Q: A loop methionine, followed by two acidic residues, stands out at this site on endoribonuclease YbeY from Paenarthrobacter aurescens.

The target sequence is: MSIEVNNESGVVVDEAQLVTLSRFIFERLYIHPQAELSILLVDEPAMEKLHIELMDEPGATDVLSVPMDELTPGTPEKPTPQGMLGDIAICPQVAEVQARNAGHPTQDEMLLLTTHGILHLLGFDHAEPEEKEEMFGLQRELLSEFLGKDAPMETMQ

The starting minibinder, 76 residues long, is: NLKKIKAKMNEKEKRDFKRAQYATYRFFRAQMKNGVNSPAFKEKTIDELFEEFLKKEVKDPKDRKIFLKYFKFFFN

Predicted starting complex, target first:
């Protein structure tokens, strides 16, 4: 399978929905359907170790991404070739806290974080205001379409 | 931000950076398949785990040094 989810977090997550969402995003952004993506769900201690030791930041974070081929969205005329997007690590325990604070289900937060991670692998960023508007706008558009309703509010800054 | 980092590099540095990115990706995939709950992951620093990976997978000591230098740049 070109899209894999491995759950080591100890939290029950609808993993099939993460795969379906990822394929939906690939289709909408003209990414090759066989492009590779790996999603790992980790618990808080593992994410804290990753966040501290790899990024020099305290505490568990919600999502961490590792791009490989640095693929970018295609167009209908020029689809993105087959390749390796990269890896995403998500902490469902952190997602649960963020979802509660935002007033939506944890699974909606998991969808937000998966979308966010995929867009980072595709070269989007939100360090600058214009980048932020572009990235979060696309994120909302993709999630609204996938869910058939208004997207959950972004929790990442 | 990989674009901003690479903008400051010459062509040799960009090639080395890309090779380091690939080594980091291979390490991360291998480490995640072994599991983040393993005793090794819990007991060793990620630097130590990456150094062990490099000793097994990369023959040239100069390459190991370059890959270790760039290792943490790829996490976002």
């Amino acid at each position: 399978m070109s899209i894999e989810v491995n759950n080591e977090s100890g939290v029950v997550v609808d993993e099939a929905q993460l795969v379906t969402l990822s394929r939906f995003i690939f289709e909408r952004l003209y990414i090759h359907p066989q492009a590779e993506l790996s999603i790992l769900l980790v618990d808080e201690p593992a994410m804290e170790k990753l966040h501290i030791e790899l990024m020099d930041e305290p505490g568990a974070t919600d999502v961490l991404s590792v791009p490989m081929d640095e693929l970018t969205p295609g167009t209908p005329e020029k689809p993105t070739p087959q390749g390796m997007l990269g890896d995403i690590a998500i902490c469902p325990q952190v997602a649960e806290v963020q979802a509660r604070n935002a007033g939506h289900p944890t699974q909606d937060e998991m969808l937000l974080l998966t979308t966010h991670g995929i867009l980072h692998l595709l070269g989007f960023d939100h360090a600058e205001p214009e980048e932020k508007e572009e990235m979060f706008g696309l994120q909302r558009e993709l999630l609204s379409e996938f869910l058939g309703k208004d997207a959950p509010m972004e929790t990442m800054q | 931000n990989l674009k901003k980092i690479k903008a400051k590099m010459n062509e040799k540095e960009k090639r080395d950076f890309k090779r380091a990115q690939y080594a980091t990706y291979r390490f991360f995939r291998a480490q995640m398949k072994n599991g983040v709950n393993s005793p090794a992951f819990k007991e060793k620093t990620i630097d130590e785990l990456f150094e062990e990976f490099l000793k097994k997978e990369v023959k040239d000591p100069k390459d190991r040094k370059i890959f270790l230098k760039y290792f943490k740049f790829f996490f976002n």

How do they meet?

A: That methionine, target M68, lies against the binder's second helix, which also reaches target D87. Later binder segments cover the target helix bearing K49, L50 and L54. All structures and binding effects here are model predictions, and experiments might show something different.

Q: With the starting design as the baseline, should binder edit N76H go into affinity maturation?

A: It is optional; predicted binding is about the same. The binder's last residue keeps its backbone-to-backbone hydrogen bond with target S65, and histidine adds packing against target P67, to no evident benefit. The baseline stays.

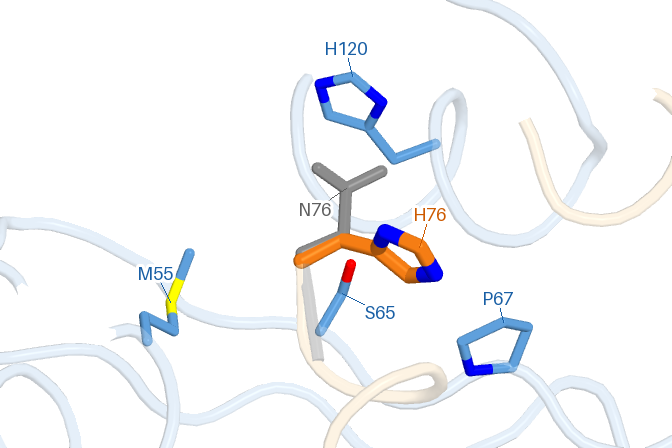
N76H is shown with the old side chain in gray, the new one in orange, and target M55, S65, P67 and H120 in blue. Throughout, dashed lines are the polar contacts of just the one model drawn; the description keeps to bonds found in a majority of the models.

Q: Does Q21A loosen the binder's hold?

A: Yes, the predicted hold is far weaker. In helix 2, Q21 hydrogen-bonds to the backbone of target P67 and M68. Alanine still touches M68, but its methyl group cannot make those bonds, which probably help anchor the target loop.

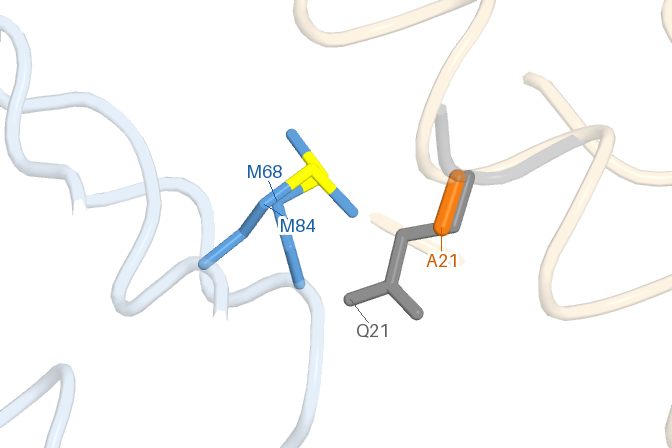
Q21A is shown near target M68 and M84, with the old binder laid onto the new pose.

Q: Assess whether L2N damages binding.

A: It does; modelled binding suffers greatly. L2 in helix 1 rests against target E70, whereas asparagine finds no lasting contact. Glutamate has a nonpolar stretch beneath its charge, which may suit leucine better than a small polar amide.

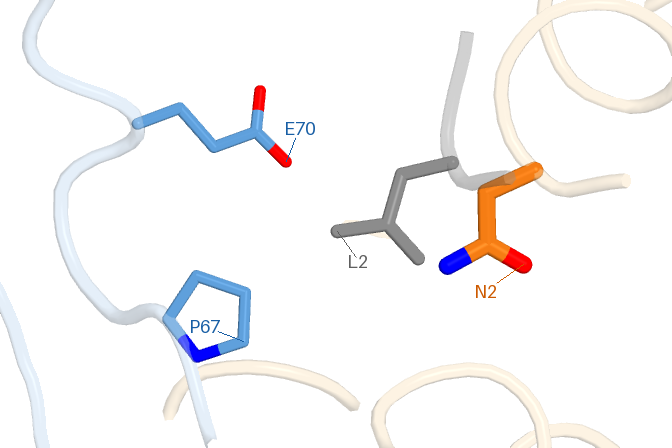
L2N is shown with target P67 and E70.

Q: What is the net effect of E43S?

A: A predicted gain, so this mutant becomes the baseline. Neither residue at this helix 3 position holds a steady contact with the target, so the contacts leave the gain unexplained.

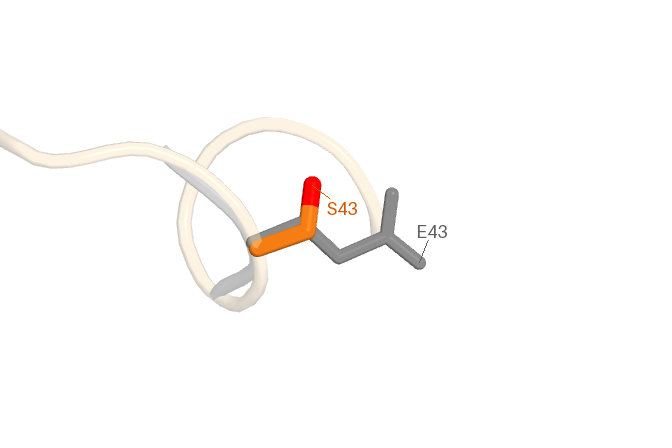
E43S is shown with no target residue near enough to draw.

Q: Would K3R make binding worse or better?

A: Worse, by prediction. Neither side chain in helix 1 steadily engages the target. Elsewhere, binder R29 trades its salt bridge with target D87 for one with target E4, though the link to the edit is unclear.

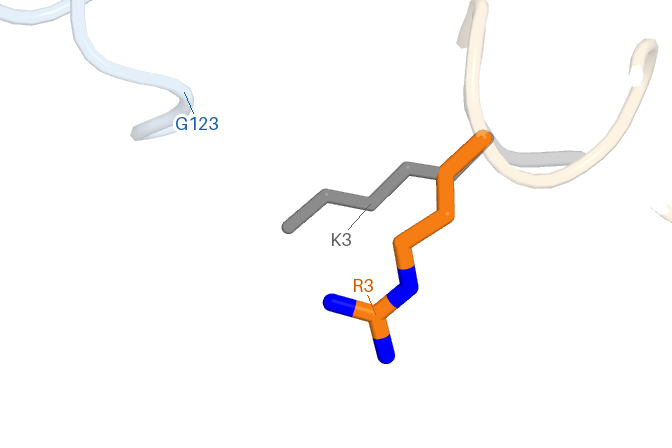
K3R is shown with target G123.

Q: Should K3R/R29K/T45S go into affinity maturation?

A: No; the prediction is that it probably undermines binding. In helix 2, R29 lies against target S38 and pairs with target D87, while K29 pairs with target E36 instead. Binder position 3 stays uninvolved, and loop position 45 only grazes target K49 and E53 either way. Leaving D87 may hurt, but the edits cannot be separated.

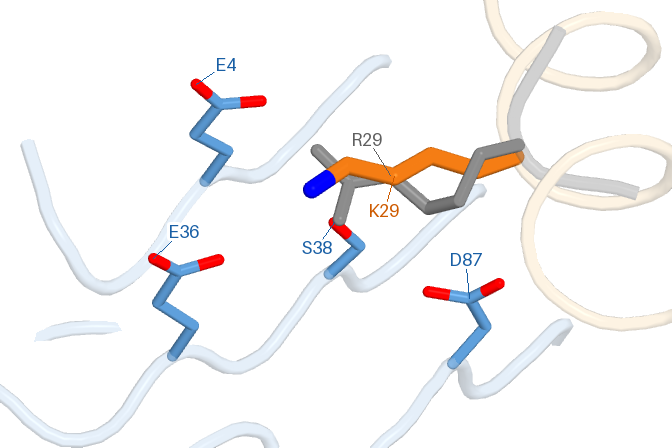
R29K is shown with target E4, E36, S38 and D87.

Q: Does K18R reduce the hold on the target?

A: Yes, the modelled hold drops sharply. K18 in helix 2 donates a hydrogen bond to the backbone of target M68, and arginine makes no stable contact. Since the charge is unchanged, lysine's reach and compact tip seem to matter.

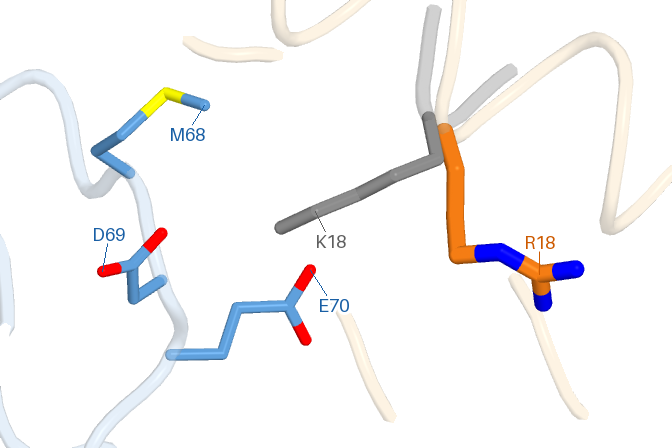
K18R is shown with target M68, D69 and E70.

Q: Assess whether Q21M harms binding.

A: It does; predicted binding suffers badly. This mutant cannot be placed reliably on the target, so its contacts are unknown. Methionine is about glutamine's size but lacks the amide that bonds to target P67 and M68, suggesting that filling the space is insufficient.

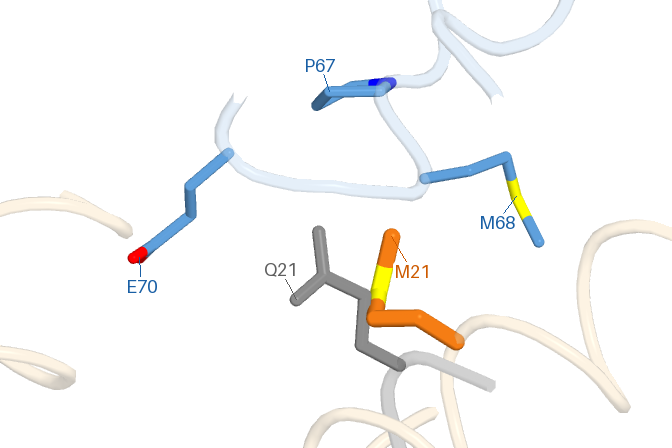
Q21M is shown with target P67, M68 and E70.

Q: What is the net effect of Q31L/N37H/N76L?

A: Essentially none is predicted, and the baseline stands. Position 31 in helix 2 has no steady target partner before or after. In the following loop, H37 preserves the bond to the backbone of target E8. L76 keeps the backbone pairing with target S65 and adds contact with target P67.

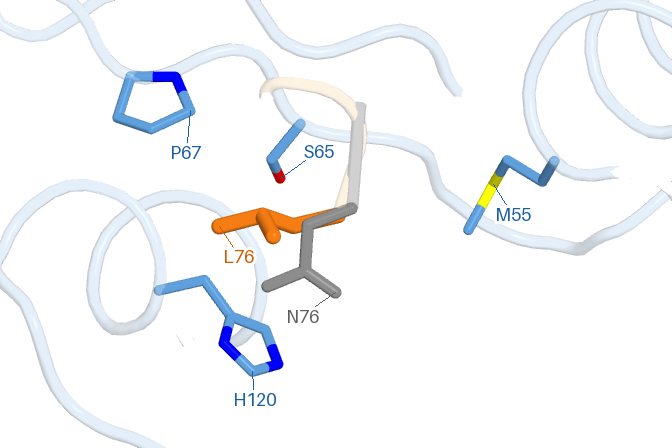
N76L is shown with target M55, S65, P67 and H120.

Q: Hypothetically, would F41K make the binder worse or better?

A: Far worse, in the model. F41 in helix 3 nestles against target A46, K49 and L50, and the mutant has no trustworthy bound arrangement. A flexible, charged side chain is probably a poor replacement for a ring on that largely nonpolar patch.

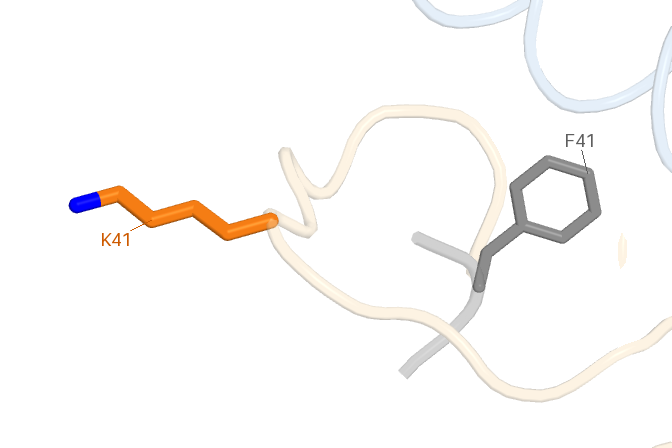
F41K is shown with the old binder laid onto the new pose and no target residue near enough to draw.

Q: Does N76Q belong in an affinity-maturation round?

A: It is optional; computed binding hardly moves, so the baseline stays. Glutamine retains the bonds from the binder's backbone to target S65 and also meets target P67. Bonding through the backbone may explain this position's tolerance.

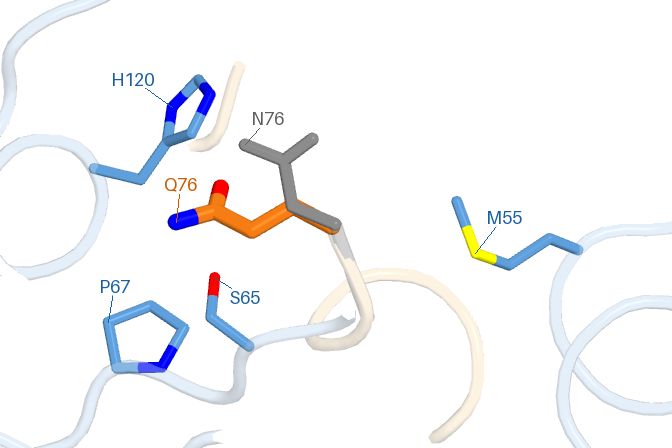
N76Q is shown with target M55, S65, P67 and H120.

Q: Does R19K/Q21R/S43D weaken the hold?

A: Yes, the expected hold is much weaker. R21 keeps the hydrogen bonds to target P67 and M68 and adds a salt bridge with target E70, while binder positions 19 and 43 remain without steady contacts. However, binder F28 loses its packing against target V66 and D87. The longer arginine might displace helix 2, but no single edit can be blamed.

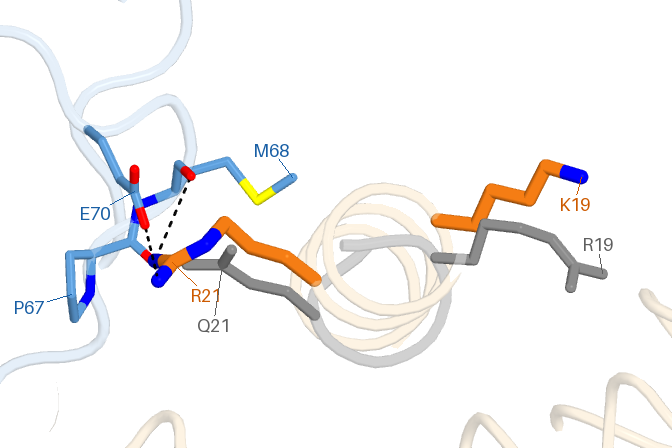
Q21R and R19K are shown with target P67, M68 and E70.

Q: Assess whether K3R/F28W/R29K damages binding.

A: It doesn't; predicted binding improves, and all three edits join E43S in the baseline. In helix 2, W28 keeps phenylalanine's contacts with target V66 and D87, reaches target L50 and hydrogen-bonds to D87. K29 retains the D87 salt bridge and bonds to target S38, while R3 just brushes target G123. Tryptophan's broad ring and NH group plausibly suit this mixed nonpolar and acidic surface, though no mutant isolates that edit.

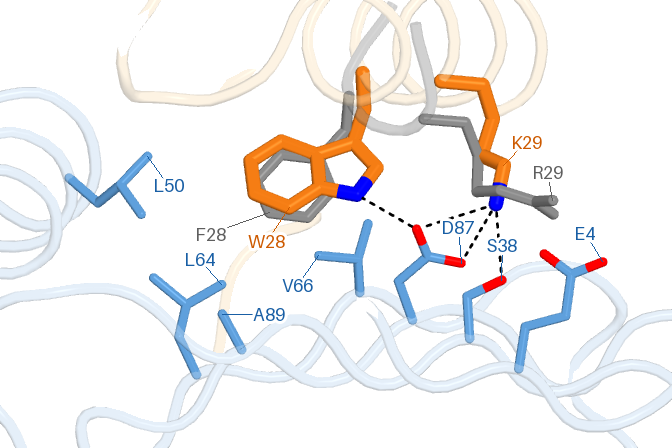
F28W and R29K are shown with target residues including S38, L50, V66 and D87.

Q: What is the net effect of adding K4R?

A: No real change is predicted, so it is left out. K4 in helix 1 already forms a salt bridge with target E131, and arginine reaches target D125 as well. Such charge pairs may add little where water competes for them.

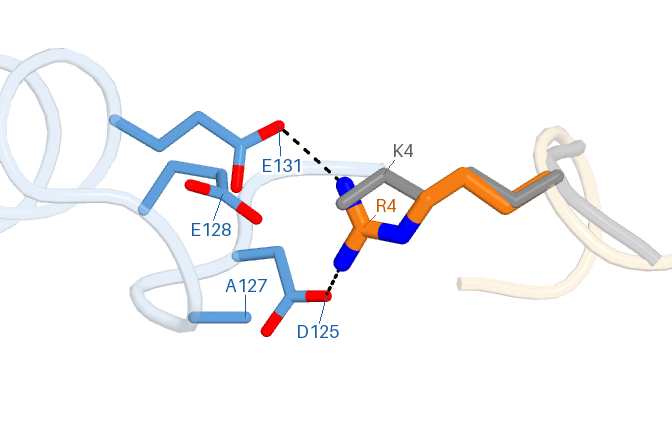
K4R is shown with target D125, A127, E128 and E131.

Q: Would N37S leave binding worse or better?

A: Slightly worse, as modelled. Loop residue N37 bonds to the backbone of target E8. Serine still bonds to E8 but no longer to its backbone, perhaps because it is shorter.

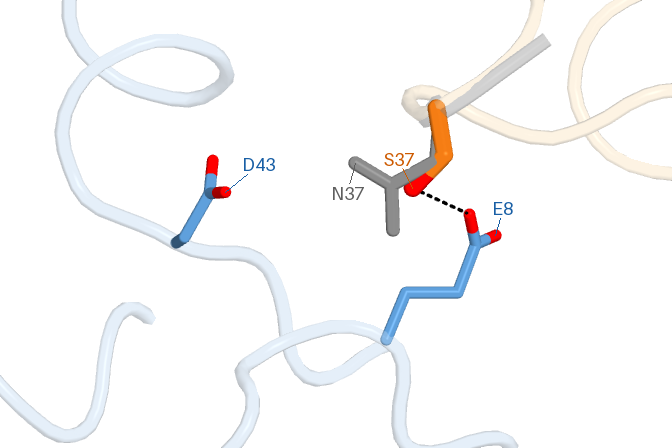
N37S is shown with target E8 and D43.

Q: Should I46L go into affinity maturation?

A: It is optional; predicted binding is about level, and the baseline keeps isoleucine. In helix 4, leucine gives up packing against target K49 and E53 but still covers target L50 and L54, and its backbone still bonds to E53. That appears to be enough.

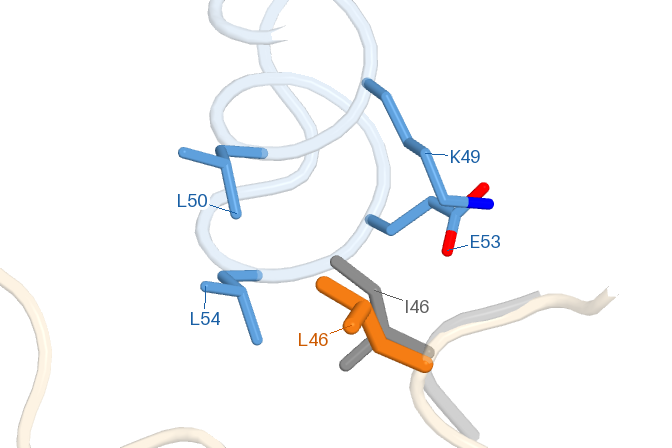
I46L is shown with target K49, L50, E53 and L54.

Q: Does N76L on its own reduce the baseline's hold?

A: No, the predicted hold becomes slightly firmer, and the edit is kept. Leucine preserves the backbone pairing with target S65 and leans on the nonpolar ring of target P67. Histidine, glutamine and leucine in the earlier triple mutant also reach P67 without a gain, so that contact alone does not explain this one.

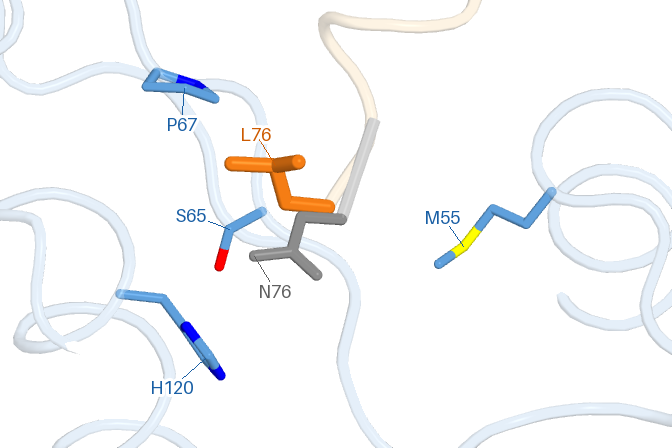
N76L is shown with target M55, S65, P67 and H120.

Q: Which design comes out best overall?

A: The one carrying K3R/F28W/R29K/E43S/N76L. It is predicted to bind far better than the start, with a confidently modelled interface.

Its sequence is: NLRKIKAKMNEKEKRDFKRAQYATYRFWKAQMKNGVNSPAFKSKTIDELFEEFLKKEVKDPKDRKIFLKYFKFFFL

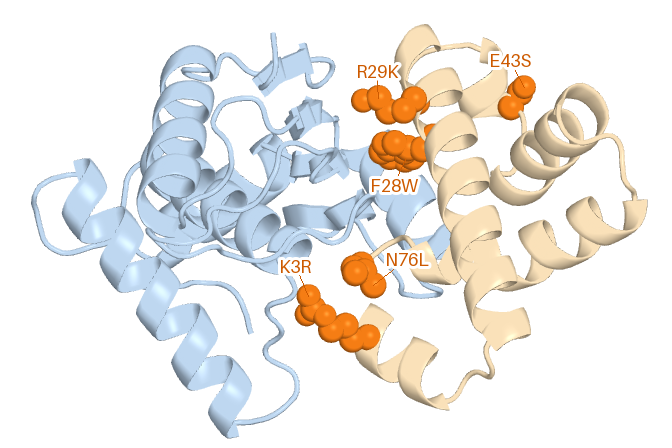
The final complex is shown with the target in pale blue, the binder in pale orange, and side chains that differ from the start as orange spheres.

Q: What does this target want from a binder?

A: At the target loop from P67 to E70, the predictions favor well-fitted hydrogen-bond donors, binder K18 and Q21, along with nonpolar L2. Around target V66 and D87, they favor binder W28 and K29 as they appear together with R3: an aromatic ring that can donate a hydrogen bond, beside a positive charge. Against the target helix bearing L50 and L54, they favor binder F41 and either isoleucine or leucine at 46. Binder position 76 is tolerant, with a slight lean toward leucine, and serine is preferred to glutamate at 43 for reasons the contacts do not reveal.

The predictions argue against removing the donor at binder position 21, swapping K18 for arginine, or placing asparagine at 2 or lysine at 41. They also give no reason to chase extra salt bridges for their own sake.